# Editing a nanobody against a DUF2251 protein

The target is a DUF2251 domain-containing protein from Bacillota: MMTKNHESKKELNNFLIDAISPDERWLVIFEDDGETGYLYFCSYNSDNQKYKILDHLWIYNQIKPAIQECNFVNIVWSHDSTKVCLVVDGECWGILDIKIKRKLAAPRKENSIKTIERIKWDNGLTRSDGDELRTI

The starting nanobody, numbered sequentially like the target: QVQLQESGGGLVQAGGSLRLSCAASGTIGIIGPMGWYRQAPGKERELVAGIFLSGRAKYADSVKSRFTISRDNAKNTVYLQMNSLKPEDTAVYYCAALVVLGGRRLYWGQGTQVTVSS

Every structure and binding change here is a computational prediction, not a measurement.

Round 1. Computationally, the binder carrying S54H binds less well than the parent sequence, initially the starting nanobody. This CDR2 serine hydrogen-bonds to the target's D33 and, through its backbone, to E31 and Y40. Histidine loses the E31 bond, perhaps because its ring needs more room.

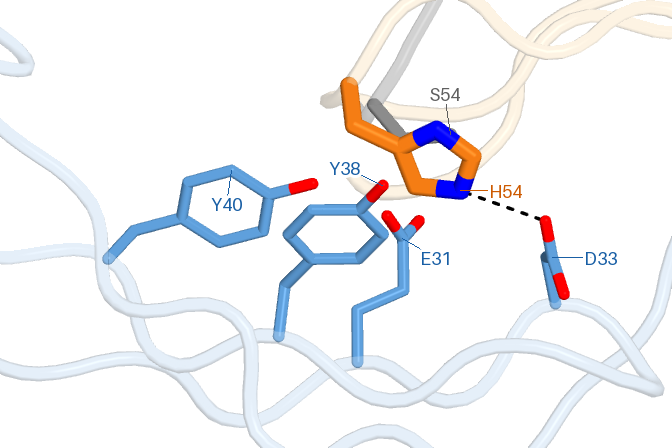
S54H beside target E31, D33, Y38 and Y40, with the old side chain gray, the new one orange and target residues blue. Each close-up shows one of several predicted models, with close polar atoms joined by dashes; the text goes by what most predictions agree on, which may be fewer bonds.

Round 2. With L53F, predicted binding suffers. The CDR2 leucine nestles against the target's I29, Y40 and I53, and phenylalanine also reaches Y51. But the binder's F52 loses contact with target E31 and its S54 loses the bond to Y40, suggesting that the ring disturbs its neighbors.

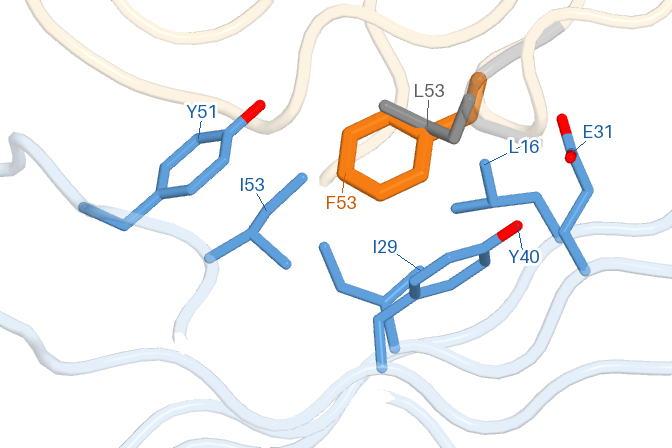
L53F among target L16, I29, E31, Y40, Y51 and I53.

Round 3. The model says G35T+R104Q weakens the interface. In CDR3, glutamine trades arginine's hydrogen bonds to target N13 and N14 for one to the L16 backbone, while CDR1 position 35 still only grazes L12. The binder's K58 also loses its bonds to target S8 and E11. Either edit could be responsible.

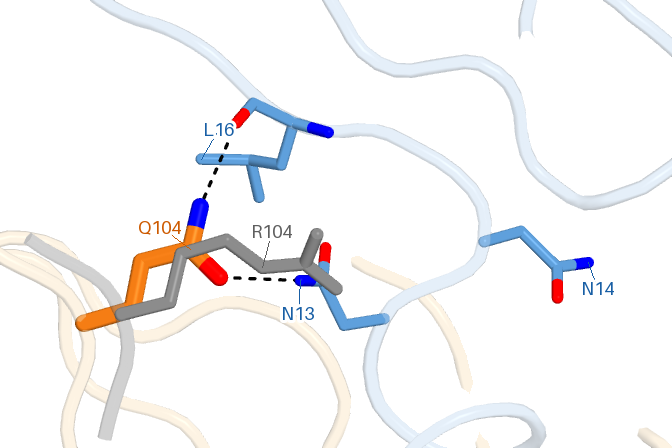
R104Q with target N13, N14 and L16.

Round 4. The binder carrying F52I is predicted to bind far less well than the parent sequence. The CDR2 phenylalanine lies against the target's N14, E31 and D33; with isoleucine, the model cannot place the binder reliably. A broad, flat ring may provide support that a branched chain cannot.

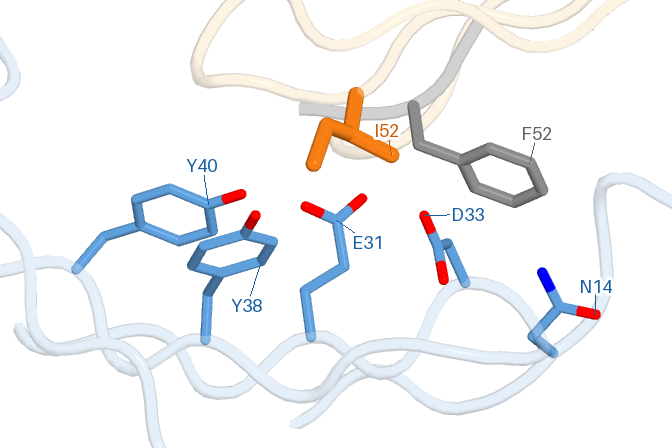
F52I near target N14, E31, D33, Y38 and Y40.

Round 5. For L106G, modelled binding declines. This CDR3 leucine only brushes the target's L12, and glycine makes no consistent contact. So small a loss explains little, though glycine may also loosen the loop.

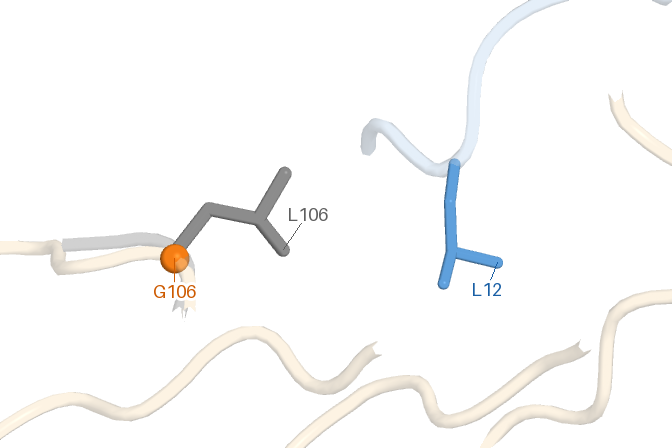
L106G beside target L12.

Round 6. The model says S54Y greatly weakens the interface. Tyrosine reaches the target's H56 and hydrogen-bonds to it, but gives up serine's bonds to E31 and D33. As with histidine, a ring seems a poor fit for this close polar contact.

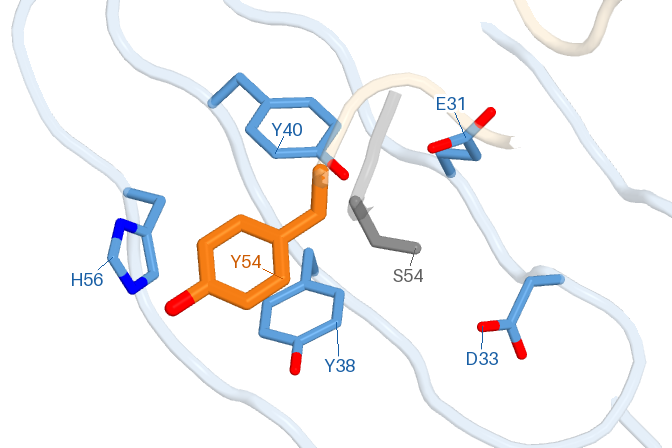
S54Y with target E31, D33, Y38, Y40 and H56.

Round 7. Computationally, I30T binds better and becomes the parent sequence. The CDR1 isoleucine touches the target's D18, L27, I29 and Y51. Threonine lets go of L27 and Y51 but hydrogen-bonds to D18, plausibly giving that carboxylate a more suitable partner. The binder's V100 now meets D18 too.

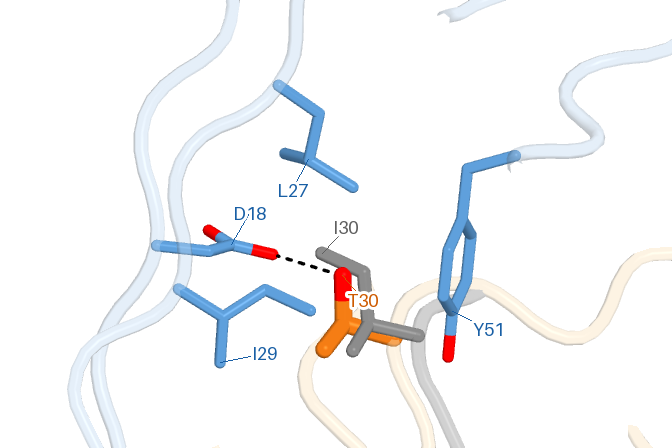
I30T among target D18, L27, I29 and Y51.

Round 8. With L98P+L106I, predicted binding drops. In CDR3, position 98 loses its light touch on target L16, and position 106 drifts from L12. The binder shifts, and its T30 loses the bond to D18. Proline may reshape the loop, but the edits' effects cannot be separated.

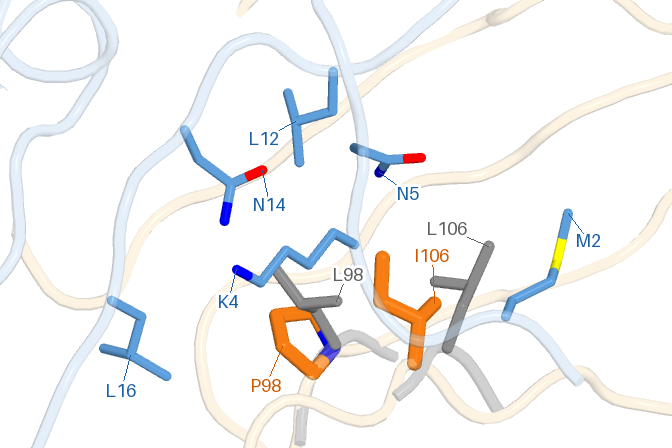
L98P+L106I with target M2, K4, N5, L12, N14 and L16.

Round 9. The model says P33Y+V100K weakens the interface sharply. The CDR1 proline rests against target L12 and N14, whereas tyrosine only skims N14 and E31. In CDR3, lysine keeps valine's contact with L16 but loses D18, forming no salt bridge despite its charge. Either loss could matter.

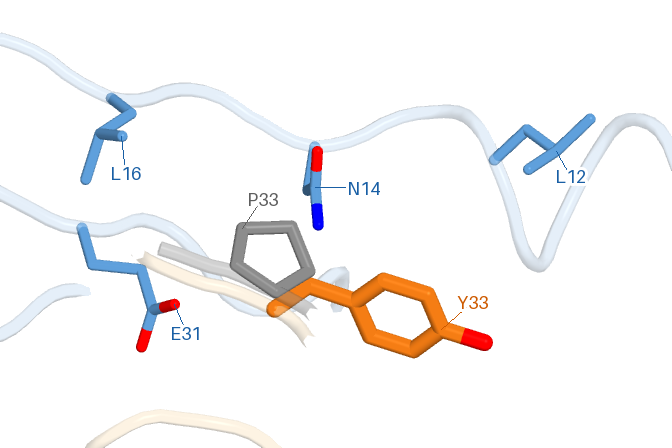
P33Y near target L12, N14, L16 and E31.

Round 10. The binder carrying G35S+S54A is computed to bind less well than the parent sequence. Position 35 stays marginal to target L12. Alanine at 54 preserves the backbone bonds to E31 and Y40 but has no hydroxyl for D33, a plausible cost, although G35S may contribute.

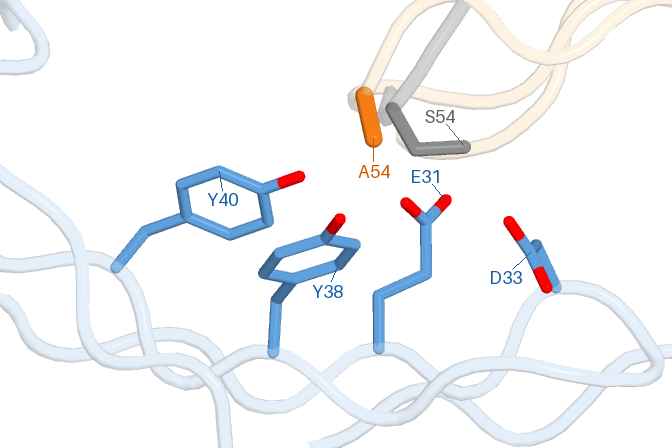
S54A beside target E31, D33, Y38 and Y40.

Round 11. With R104W, predicted binding improves, and the edit joins the parent sequence. Arginine by now only brushes target residues 14 to 16. Tryptophan covers L16 and I29 and hydrogen-bonds to D18, apparently suiting a greasy patch beside an acid. The binder shifts, and its T30 leaves D18 to bond with the backbone of target Y51.

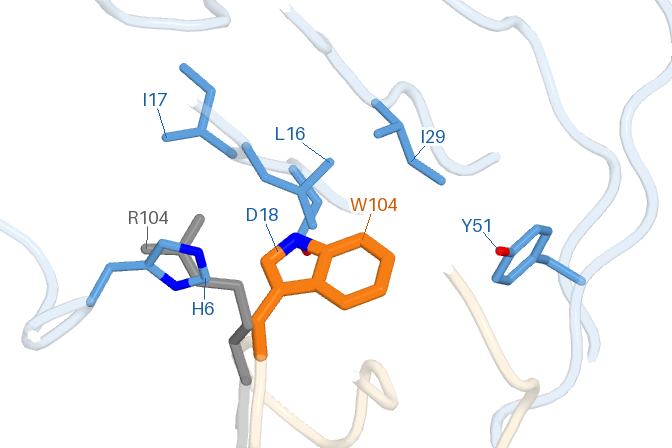
R104W, with the old binder laid onto the new pose, among target H6, L16, I17, D18, I29 and Y51.

Round 12. The model says G26K weakens the interface. This CDR1 glycine just grazes target K50, and lysine finds no lasting partner. The binder's T30 loses its bond to target Y51 and its P33 loses L16, so the cost may come indirectly, through loop shape.

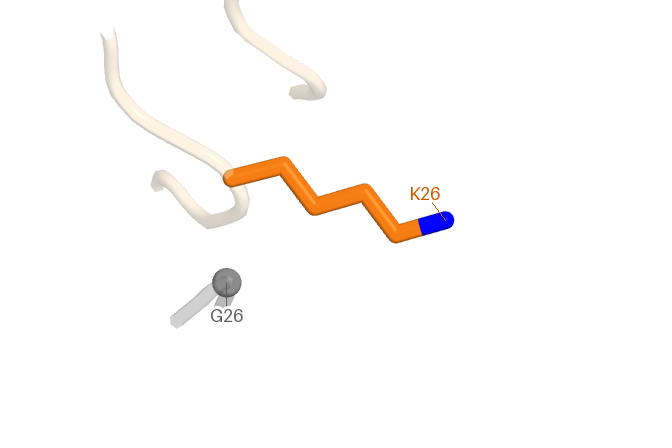
G26K, with no target residue close enough to draw.

Round 13. Computationally, T30I+L98Y binds better and becomes the parent sequence. The restored isoleucine trades threonine's hydrogen bond for contact with target I29, C42, Y51, K52 and I53. Tyrosine keeps leucine's contacts with L12 and N13 and adds L16. The binder's I28 gains a backbone-to-backbone bond with target Y51, while W104 loses its D18 bond. Broader packing may explain the gain, but neither edit can be credited alone.

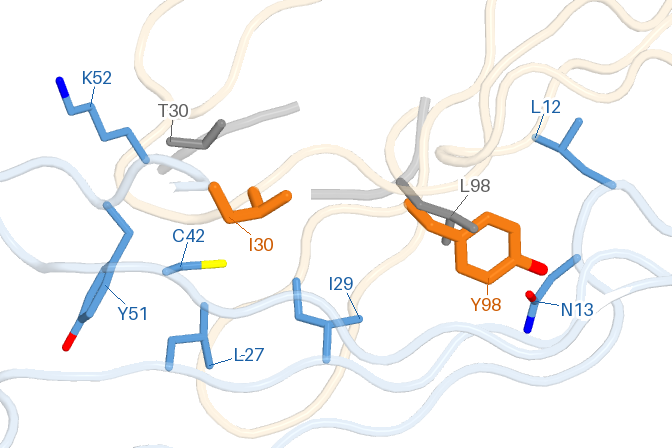
T30I+L98Y with target L12, N13, L27, I29, C42, Y51 and K52.

Round 14. For L53H, modelled binding falls steeply. Histidine keeps leucine's contacts with target E31, Y40 and I53, yet the binder's I28 loses its Y51 bond and I30 loses C42 and K52. A polar ring here may unsettle the seating of CDR1.

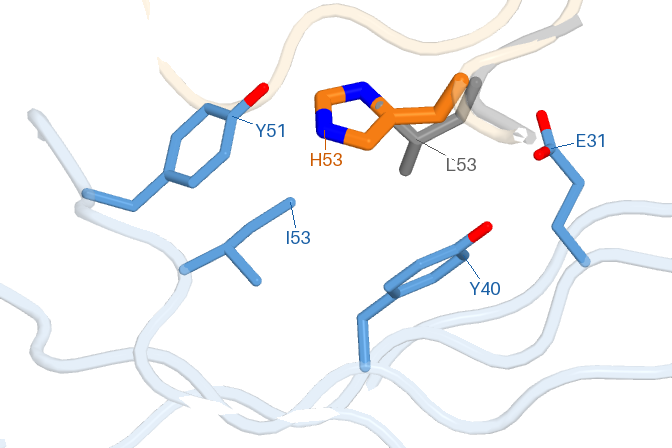
L53H among target E31, Y40, Y51 and I53.

Round 15. The model says I51S leaves the interface about as strong, and the parent sequence stays. Both CDR2 side chains only graze target L12, which probably explains the tolerance, although contacts shuffle at binder positions 52 to 54.

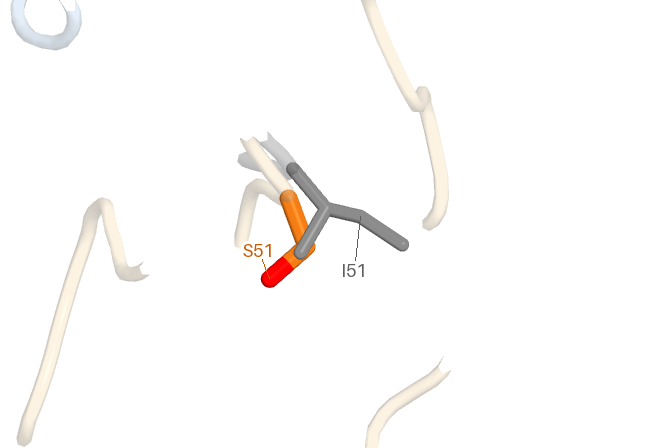
I51S, with no target residue near enough to show.

Round 16. The binder carrying F52I+S54I is predicted to bind far less well than the parent sequence. Position 52 loses target N13, N14 and D33, position 54 loses its bonds to E31 and D33, and the binder shifts. F52I was already very costly in round 4, so the share due to S54I is unclear.

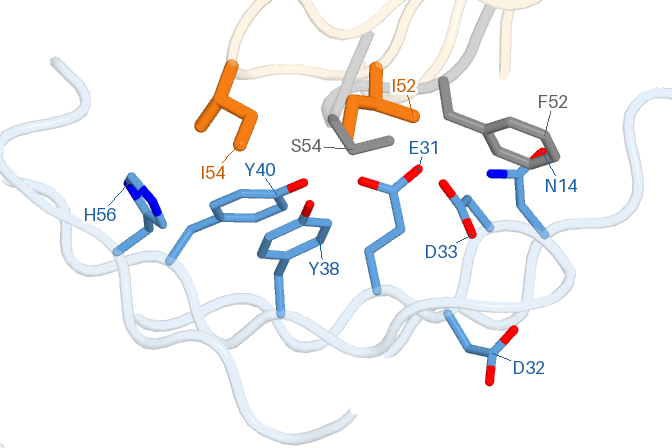
F52I+S54I with target N14, E31, D32, D33, Y38, Y40 and H56.

Round 17. With L53S, predicted binding suffers badly. Serine retains target E31 and Y40 but no longer reaches I53. The binder's I28 again loses its Y51 bond, and I30 slips from I29 and C42. Across the variants tried, this site seems to need both leucine's shape and its hydrophobicity.

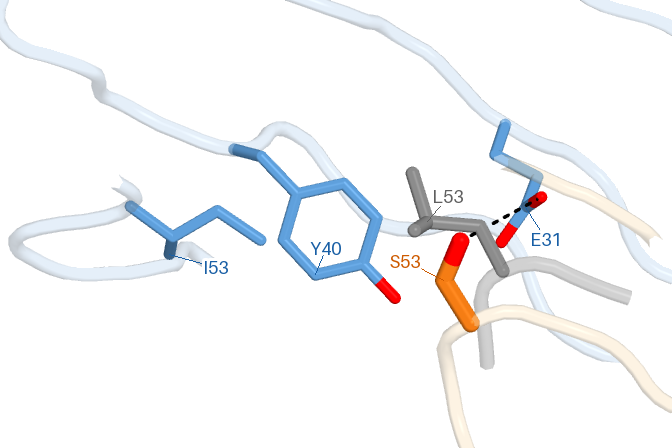
L53S beside target E31, Y40 and I53.

The best design comes from round 13 and is predicted to bind far better than the start. With I30T reversed, it differs only by L98Y+R104W: QVQLQESGGGLVQAGGSLRLSCAASGTIGIIGPMGWYRQAPGKERELVAGIFLSGRAKYADSVKSRFTISRDNAKNTVYLQMNSLKPEDTAVYYCAAYVVLGGWRLYWGQGTQVTVSS

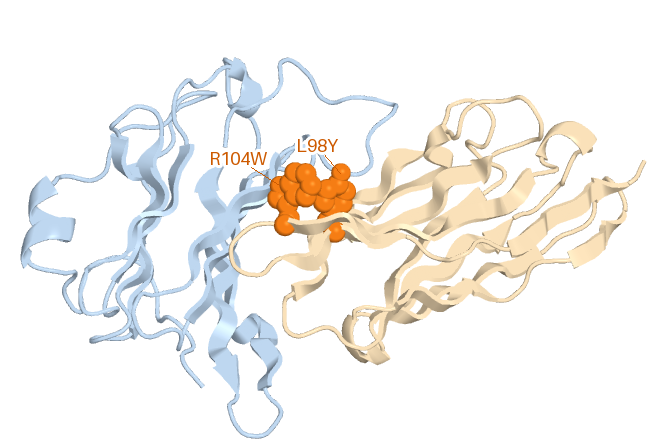
The final complex, with the target pale blue, the binder pale orange and side chains that differ from the start as orange spheres.

So what does this target want? The predictions favor keeping CDR2 intact: an aromatic F52 across target N14, E31 and D33, an aliphatic L53 against Y40 and I53, and a small S54 hydrogen-bonding to D33. Beside these, the binder's R56 and K58 form salt bridges with target E7, and R56 also with E35, though neither was edited.

In CDR3, the predictions favor tryptophan at 104 over target L16. Alongside it, they favor tyrosine at 98 near target L12 and N13 together with isoleucine at 30 against I29, C42 and Y51. Threonine at 30 helped earlier, when it could reach target D18, so the best choice there appears to depend on the pose.

The predictions argue against isoleucine at binder position 52, rings or serine at 53, bulk at 54, and the P33Y+V100K pair. Light contact is no guarantee of freedom either: I51S is tolerated, but G26K and L106G both reduce predicted binding.